# Antibody Fv variants against a PDZ domain-containing protein

The target is a PDZ domain-containing protein from Mesangiospermae.

Target sequence (residues cited without a prefix): MKVWAADGLSFAVPIDSIVKIVENFKKNGRVVRPWLGLKMLDLNPMIIAQLKERSSSFPDVKNGVLVPMVTPGSPAERAGFRPGDVVVEFDGKLVESIKEIIDIMGDKVGVPFKVLVKRSNNVTVSLTVIPEEADSSR

Starting Fv (heavy chain H:, light chain L:, each numbered sequentially): VH: QVELVQSGAEVKKPGESLKISCKGSGYNFTDHLVGWVRQAPGKGLEWMGIIDPEDNIIRYSPSFQGQVTISADKSISTAYLQWSSLKASDTAMYYCATIKILLFTPGYWGQGTLVTVSS VL: DIALTQPASVSGSPGQSITISCTGTSSDVDLINSMSWYQQHPGKAPKLMIYDASKRASGVSNRFSGSKSGNTASLTISGLQAEDEADYYCSSYIMERTRTVFGGGTKLTVL

The predicted pose of the binder on its target:
């Protein structure tokens, strides 16, 4: 785990832990890249503690997938995702990691997925997101 | 050693275009967001927006949405701020800064680029 | 409409302690918990002094301290020195909007 201190800030986050969801799948002989427009981070107890220190309204979760950013104009934005959401359930299944979300979504483009997020002040919100095919600019 | 080096001062006329740059060195450029801050002469700091140079996801402050274009080229560790048609009210010092993801706090700052727009 | 309010100016004599306040106009306590403080000398870029309300940035003198109470964050400079004369800005971020907000700035004069 890398702590960046060169700019005077300290936060314990692995250098490659922020992940844009793009998974390469083959379907009928071509690559299919489903896209939501989310940045995601697997939560662990250390990261949760740091986020709670900064925000009294951060949801009371033990794990899940944080959404620190939502791409403007994306399927996720249209579905109502907000930065700060914690994904706890994807397509009716509890999730603790980005990998689990990717595995459930597979190569499915145009398919609605129900997502439960924990939001500020422990609000639970149900969202429906429809992945689109990624383009090279995303 | 972390460094953000901005392009030199600009003197322009209203209606002209301009693209200023902010080059990072001494760190992995895509590990941080790049933020842009405006400071009009004698005035305070104003947040303009951020970009993630890894994938060019951009978030603008509402006041600047549609007024400027933020972009980045990660292959040369450089972020940009661009106007298609400058106004006299764009006269200001412009800073770029590193922003650690999840902290969203400007950390290390470039030296600034003074843009003067007058007839 | 989130804003951070600072006094326009403060002054003190060498050796004294001074405090600069930064008050959120909303009741959002998260603004205060993530408060940062910047020092800006004339003609120079801002320098991060304090983040997360009370944590000193690397290389910053322990004469600078940050604190919070209610919807107000405070920067305290003890043992005031001539080189402390500068503009000071508070700043906070709003994760839900992925943006930073700055206070209006406080000019510190060392008499």
């Amino acid at each position: 785990m890398k702590v960046w201190a060169a700019d005077g800030l300290s936060f314990a986050v692995p250098i490659d832990s922020i992940v844009k969801i793009v998974e390469n799948f083959k379907k009928n002989g071509r690559v299919v890249r489903p896209w939501l427009g989310l940045k995601m981070l697997d939560l662990n107890p250390m990261i949760i503690a740091q986020l709670k220190e900064r925000s009294s309204s951060f949801p009371d979760v033990k794990n899940g997938v944080l959404v620190p950013m939502v791409t403007p104009g994306s399927p996720a934005e249209r579905a109502g995702f907000r930065p700060g959401d914690v994904v706890v359930e994807f397509d009716g299944k509890l999730v603790e990691s980005i990998k689990e979300i990717i595995d459930i979504m597979g190569d499915k483009v145009g398919v609605p997925f129900k997502v439960l997020v924990k939001r500020s002040n422990n609000v639970t919100v149900s969202l429906t997101v429809i992945p689109e095919e990624a383009d090279s600019s995303r | 050693q972390v460094e953000l080096v901005q392009s030199g001062a600009e003197v322009k006329k209203p209606g002209e275009s301009l693209k200023i740059s902010c080059k990072g060195s001494g760190y992995n450029f895509t590990d941080h967001l790049v933020g842009w801050v405006r400071q009009a002469p004698g005035k305070g700091l104003e947040w303009m927006g951020i970009i993630d140079p890894e994938d060019n996801i951009i978030r603008y402050s509402p006041s600047f949405q549609g007024q400027v274009t933020i972009s980045a080229d990660k292959s040369i560790s450089t972020a940009y701020l661009q106007w298609s048609s400058l106004k006299a009210s764009d006269t200001a010092m412009y800073y770029c800064a590193t922003i650690k993801i999840l902290l969203f706090t400007p950390g290390y700052w470039g030296q600034g680029t003074l843009v003067t727009v007058s007839s | 409409d989130i804003a951070l309010t600072q006094p326009a100016s403060v002054s003190g004599s060498p050796g004294q302690s001074i405090t600069i306040s930064c008050t959120g106009t909303s009741s959002d306590v998260d603004l205060i918990n993530s408060m940062s403080w910047y020092q800006q000398h004339p003609g120079k870029a801002p320098k991060l002094m304090i983040y997360d309300a009370s944590k000193r940035a690397s290389g910053v003198s322990n004469r600078f301290s940050g604190s919070k109470s209610g919807n107000t964050a405070s920067l305290t400079i003890s043992g005031l020195q001539a080189e402390d004369e500068a503009d000071y800005y508070c700043s906070s971020y709003i994760m839900e909007r992925t943006r930073t907000v700055f206070g209006g700035g406080t000019k510190l004069t060392v008499l």

All structures and binding effects described here are computed, and none is measured.

## CDR-H2, CDR-H3 and the light-chain loops

Provided H:D55Y, H:K100I and H:F104V are present, the binder's hold on the target is predicted to loosen. In CDR-H2, H:Asp55 pairs with Lys39 and rests against Lys20, whereas tyrosine lies against Ile21 and hydrogen-bonds to its backbone. In CDR-H3, H:Ile100 retains the contact with Trp4, but the small H:Val104 loses phenylalanine's light touch on Pro68 and Met69. The effects cannot be separated, and the starting Fv remains the parent sequence.

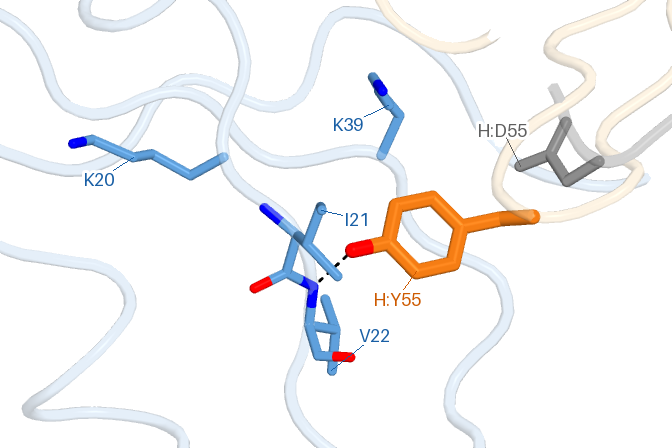
H:D55Y is shown with the old side chain in gray, the new one in orange, and target residues Lys20, Ile21, Val22 and Lys39 in blue. These views use one predicted model apiece and draw its polar contacts as dashes; some don't hold up in repeat predictions, and the text doesn't count them.

With H:I50T, H:F104W and L:S34T in place, the target is predicted to be engaged about as well as by the parent sequence. The larger H:Trp104 settles against Met69 and L:Thr34 against Arg54, while H:Thr50 and L:Thr98 lose Met69 and H:Asp31 loses its salt bridge to Lys2. Gains and losses may cancel, and the mutant is set aside.

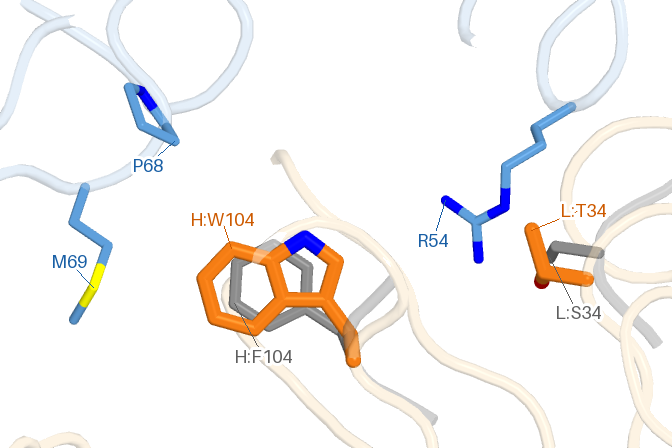
H:F104W and L:S34T are shown with target residues Arg54, Pro68 and Met69.

Carrying H:D55E, H:K100P and H:L103R, the binder is expected to bind the target better. The pose shifts, bringing H:Ile57 onto Met69 and H:Phe104 onto Pro68. Locally, the changes look unfavorable: H:Glu55 only grazes Lys39 and Arg138, H:Pro100 leaves Trp4, and H:Arg103 exchanges Leu9 and Phe11 for Trp4, with a like charge near Arg54 replacing a backbone hydrogen bond to it. The benefit may therefore come from nonpolar packing on the Pro68–Met69 loop. This mutant becomes the parent sequence.

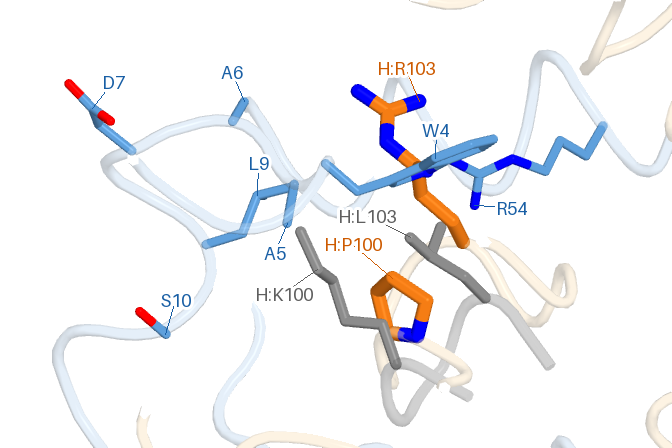
H:L103R and H:K100P are shown with target residues including Trp4, Leu9 and Arg54.

Once H:I99M, L:S34G and L:A53V are added, the predicted hold tightens. None of the new residues, in CDR-H3, CDR-L1 and CDR-L2 respectively, contacts the target consistently. Elsewhere, L:Met95 gains Pro68 and L:Asp30 loses a hydrogen bond to Ser57. The contacts do not clearly explain the improvement, which may be indirect. All three mutations are carried forward.

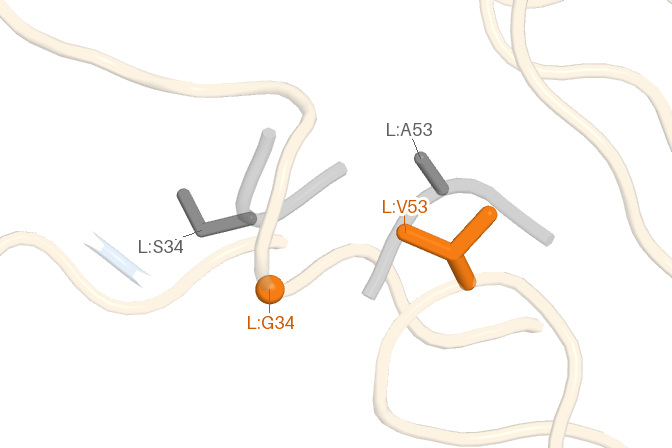
L:S34G and L:A53V are shown, with no target residue near enough to be drawn.

With H:I58W in place, modelled engagement is worse than for the parent sequence. This CDR-H2 isoleucine only brushes Pro72, while tryptophan lies against Thr71. The bulky indole may be hard to accommodate beside this loop despite the added contact, and it is not retained.

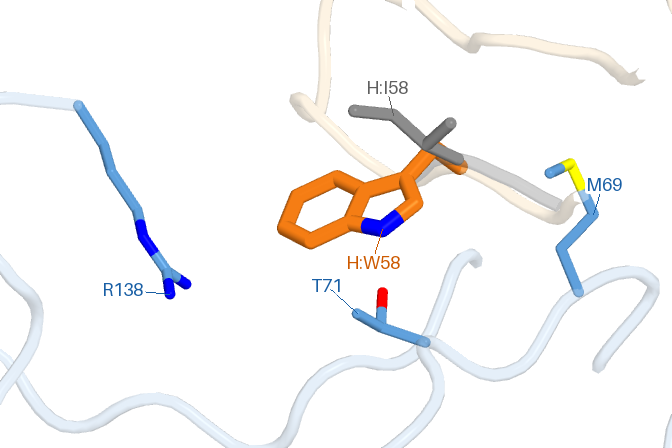
H:I58W is shown with target residues Met69, Thr71 and Arg138.

## CDR-L1 and the heavy-chain loops

The L:D30G mutant is expected to bind less well. The CDR-L1 aspartate has marginal contact with Arg54 and Ser55, and glycine keeps only the former as the pose shifts. Since little direct contact is lost, greater loop flexibility is a possible cause. The parent sequence keeps L:Asp30.

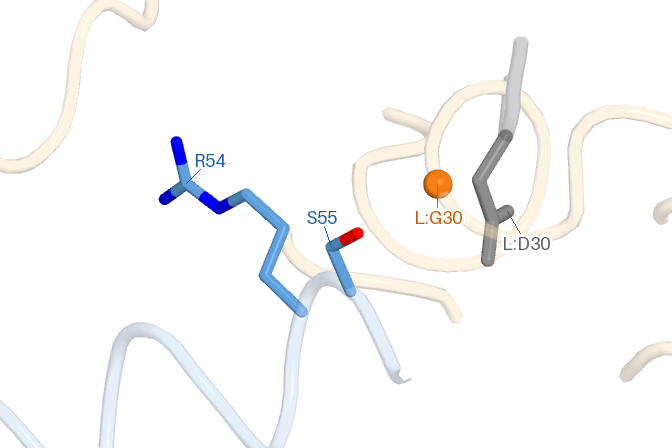
L:D30G is shown with target residues Arg54 and Ser55.

When H:E55D, H:R103L and L:D30G are combined, the predicted hold loosens greatly. The two reversions restore their original contacts, including the H:Asp55 salt bridge to Lys39 and the packing of H:Leu103 against Leu9 and Phe11. In the shifted pose, however, H:Asp52 leaves Met69, H:Phe104 leaves Pro68, and H:Leu102 loses its backbone hydrogen bond to Arg54. The recovered contacts apparently fail to compensate, and the mutant is discarded.

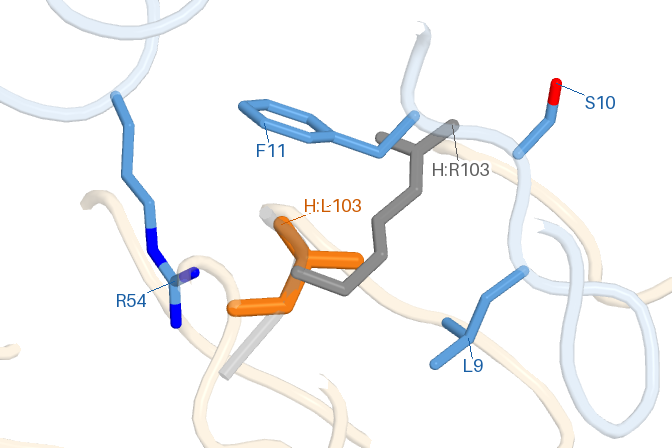
H:R103L is shown with target residues Leu9, Ser10, Phe11 and Arg54.

With H:D31T in place, computed engagement roughly matches that of the parent sequence. The CDR-H1 aspartate has no stable partner in this background, whereas threonine reaches Trp4 and Ile18. Contacts also return between H:His32 and Trp4, L:Leu48 and Leu9, and L:Tyr51 and the Ser10 backbone. Extra contact with the target's N-terminal segment thus seems to add little, and the mutation is not adopted.

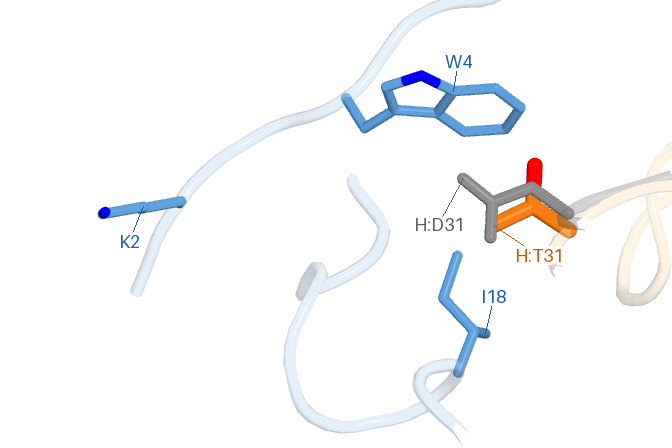
H:D31T is shown with target residues Lys2, Trp4 and Ile18.

## CDR-L3 and CDR-H3

Bearing L:T98I, the binder is expected to bind more weakly. The CDR-L3 threonine rests on Met69, and isoleucine adds Pro83, as suits a nonpolar side chain. Yet the pose moves: although L:Asp30 gains hydrogen bonds, H:Ile57 loses Lys39 and H:Leu102 loses both Ile47 and its bond to Arg54. These losses may outweigh the local gain, and L:Thr98 stays.

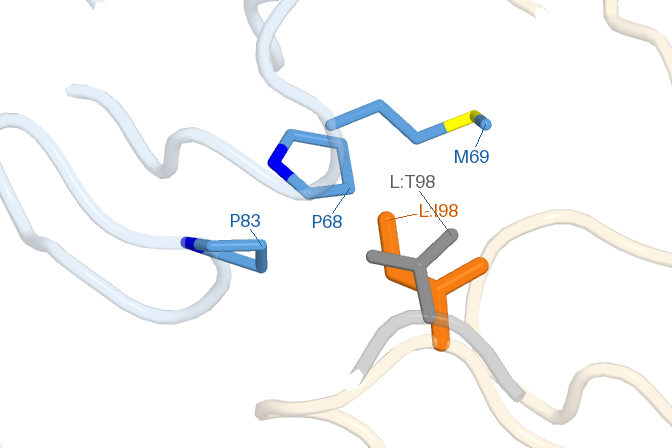
L:T98I is shown with target residues Pro68, Met69 and Pro83.

Provided H:D52Q, H:L102Q and L:E96G are present, the hold is predicted to loosen sharply. In the parent sequence, H:Asp52 forms a salt bridge with Lys39, H:Leu102 sits among Phe11, Leu41 and Ile47, and L:Glu96 skims Pro83. The mutant cannot be placed reliably on the target, so its contacts are unknown. Removing a charge pair and putting an amide in a hydrophobic site could both contribute. None of the mutations is kept.

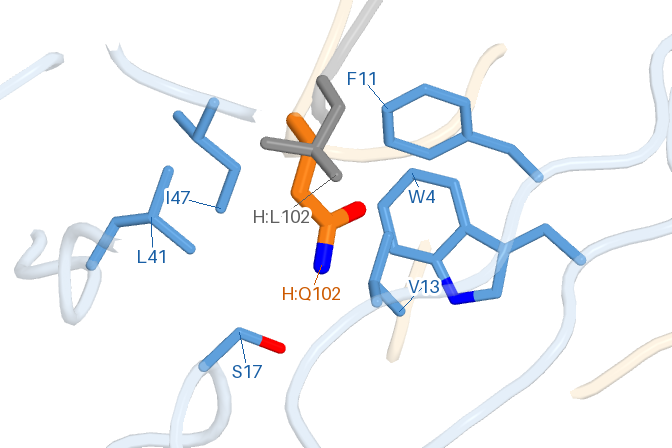
H:L102Q is shown with the mutant laid onto the parent pose, among target residues including Phe11, Leu41 and Ile47.

With H:L102V alone, the target is predicted to be engaged about as well as by the parent sequence. In a shifted pose, the shorter valine gives up Phe11 and Leu41 but keeps Ile47, adds Gln50 and preserves the backbone hydrogen bond to Arg54, while L:Asp52 approaches the like-charged Glu53. A smaller aliphatic residue appears sufficient against this helical surface, though leucine is retained.

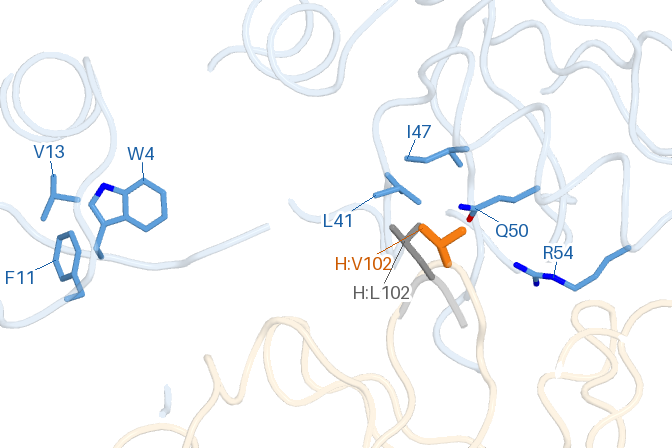
H:L102V is shown with target residues including Leu41, Ile47, Gln50 and Arg54.

The H:G107S mutant is expected to bind the target better. Neither glycine nor serine makes a lasting target contact from this CDR-H3 position. The pose nevertheless changes, so that H:Arg103 no longer lies near Arg54 and H:Leu102 leaves Phe11. Serine may restrict the loop in a way that relieves charge repulsion, although this is an inference. The mutation joins the parent sequence.

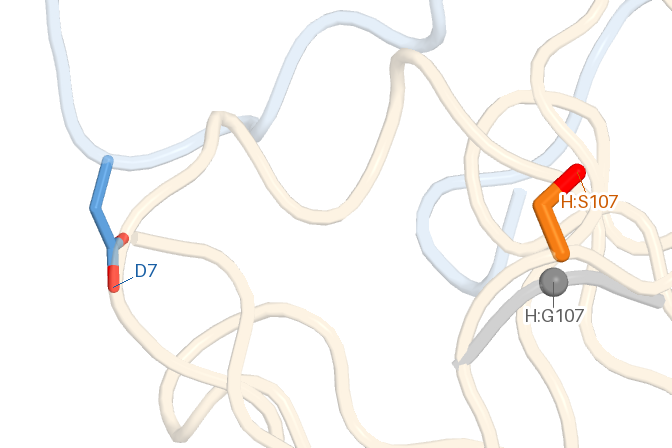
H:G107S is shown with target residue Asp7.

## CDR-H2 against the Lys39 and Met69 loops

When H:I50F, H:R59F and H:F104V are introduced, the modelled hold loosens. Both new phenylalanines meet Met69, and H:Phe59 preserves the contact with Pro72. However, H:Val104 loses Pro68, and the altered pose takes H:Asp52 off Met69 and H:Ile57 off both Lys39 and Met69. The rings may displace existing partners, or the loss of H:Phe104 may dominate. The parent sequence is unchanged.

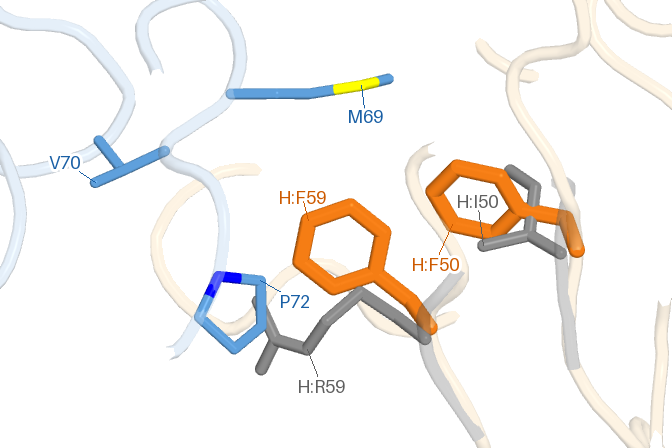
H:R59F and H:I50F are shown with the parent binder laid onto the new pose, beside target residues Met69, Val70 and Pro72.

With H:E55D, H:M99I and L:I32P in place, predicted engagement is far worse than for the parent sequence. H:Glu55 lies against Lys39, whereas aspartate forms a salt bridge with it. H:Ile99 has no stable contact and L:Pro32 only grazes Arg54, although L:Asn33 and L:Gly34 gain backbone hydrogen bonds to that residue. As the pose shifts, H:Asp52 loses Met69 and H:Ile101 loses Lys39 and Leu41, which may account for the decline. The mutant is dropped.

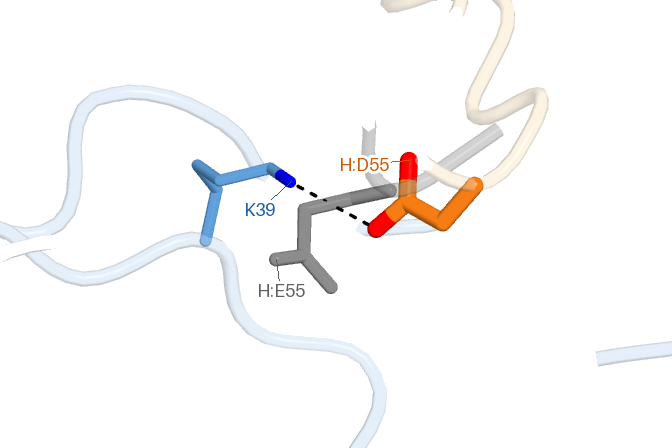
H:E55D is shown with the parent binder laid onto the new pose, beside target residue Lys39.

Carrying H:E55D, H:S107A and L:G34S, the binder is expected to bind far more weakly. H:Asp55 pairs with Lys39 and touches Lys20, H:Ala107 acquires Trp4 and Leu9, and L:Ser34 remains marginal at Arg54. The same H:Asp52 and H:Ile101 contacts disappear as in the preceding mutant, which points toward the shared H:E55D without isolating it. These mutations are not carried forward.

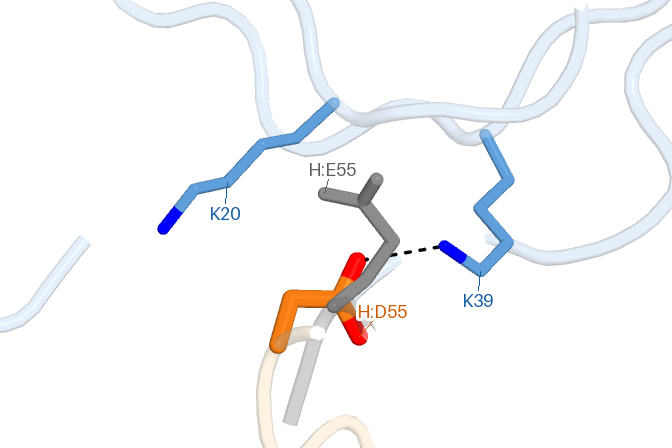
H:E55D from this triple mutant is shown with the parent binder laid onto the new pose, beside target residues Lys20 and Lys39.

Provided H:E55D is the only mutation, the predicted hold still loosens greatly. Aspartate again bridges to Lys39 and touches Lys20, while CDR-H3 gains contacts with Phe11 and Ile18. Once more, H:Ile101 leaves Lys39 and Leu41, and H:Asp52 leaves Met69. Removing one methylene at constant charge thus suffices for a large penalty in this background, perhaps because the shorter acid draws the binder into a poorer pose. H:Glu55 is kept.

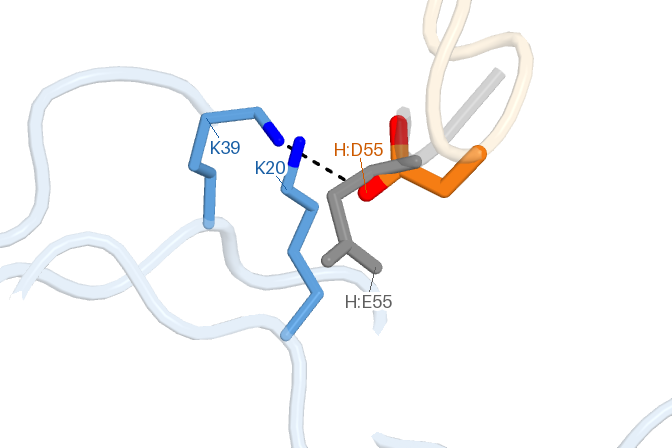
The single mutation H:E55D is shown with the parent binder laid onto the new pose, beside target residues Lys20 and Lys39.

With H:D52W in place, the target is predicted to be engaged far less well than by the parent sequence. Aspartate contacts Lys39 and Met69 and balances the lysine's charge. Tryptophan also covers Leu41 and Pro68 but cannot form the salt bridge. H:Glu55 takes up that pairing in a shifted pose, while H:Ile57 loses Thr71 and H:Ile101 loses Lys39. The site appears to prefer a compact acid, and H:Asp52 remains.

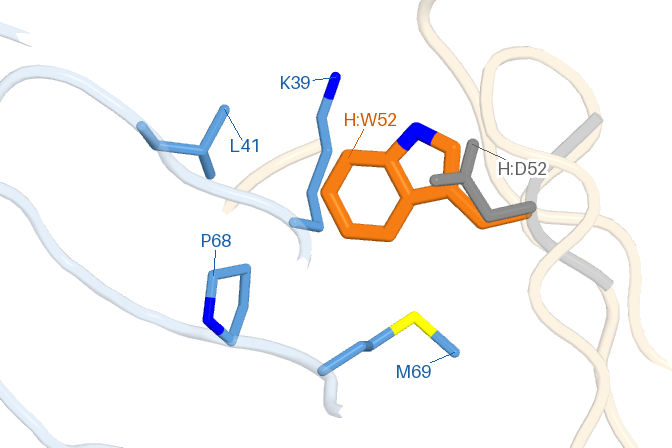
H:D52W is shown with target residues Lys39, Leu41, Pro68 and Met69.

## The interface as a whole

The best design carries H:D55E, H:I99M, H:K100P, H:L103R, H:G107S, L:S34G and L:A53V. It is predicted to bind far better than the starting Fv, and its interface is modelled with confidence.

Final sequence: VH: QVELVQSGAEVKKPGESLKISCKGSGYNFTDHLVGWVRQAPGKGLEWMGIIDPEENIIRYSPSFQGQVTISADKSISTAYLQWSSLKASDTAMYYCATMPILRFTPSYWGQGTLVTVSS VL: DIALTQPASVSGSPGQSITISCTGTSSDVDLINGMSWYQQHPGKAPKLMIYDVSKRASGVSNRFSGSKSGNTASLTISGLQAEDEADYYCSSYIMERTRTVFGGGTKLTVL

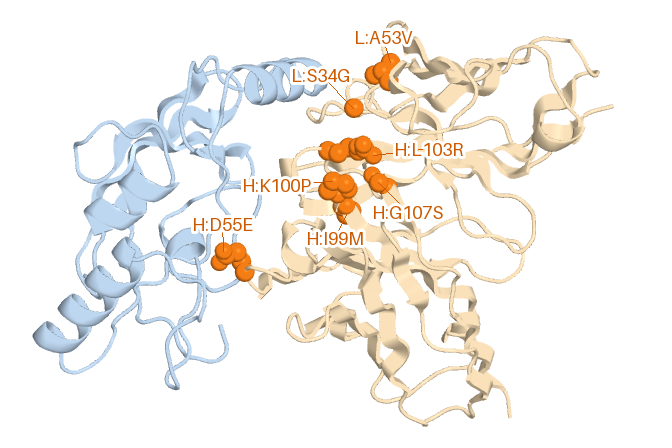
The final complex is shown with the target in pale blue, the binder in pale orange, and side chains that differ from the start as orange spheres.

The predictions favor a binder that surrounds Lys39 with both acidic and aliphatic side chains. H:Asp52 and H:Glu54 supply salt bridges, while H:Glu55, H:Ile57 and H:Ile101 lie against the lysine. Single mutants support glutamate over aspartate at H:55, and aspartate over tryptophan at H:52.

Along the loop from Pro68 to Pro72, the favored surface is largely nonpolar, drawing on H:Leu33, H:Ile57, H:Phe104, L:Met95 and L:Thr98. At the helix, leucine or valine at H:102 meets Ile47 and makes a backbone hydrogen bond to Arg54, whose charge is answered by L:Asp52. Serine is preferred to glycine at H:107 despite making no stable contact, whereas the mutations at H:99, H:100, H:103, L:34 and L:53 are supported only in combination.

The predictions disfavor tryptophan at H:58, isoleucine at L:98 and glycine at L:30, and show no clear reward for more contact with the N-terminal segment. Overall, they favor preserving the pose around Lys39 and Met69 over adding an individual salt bridge or a larger hydrophobic side chain.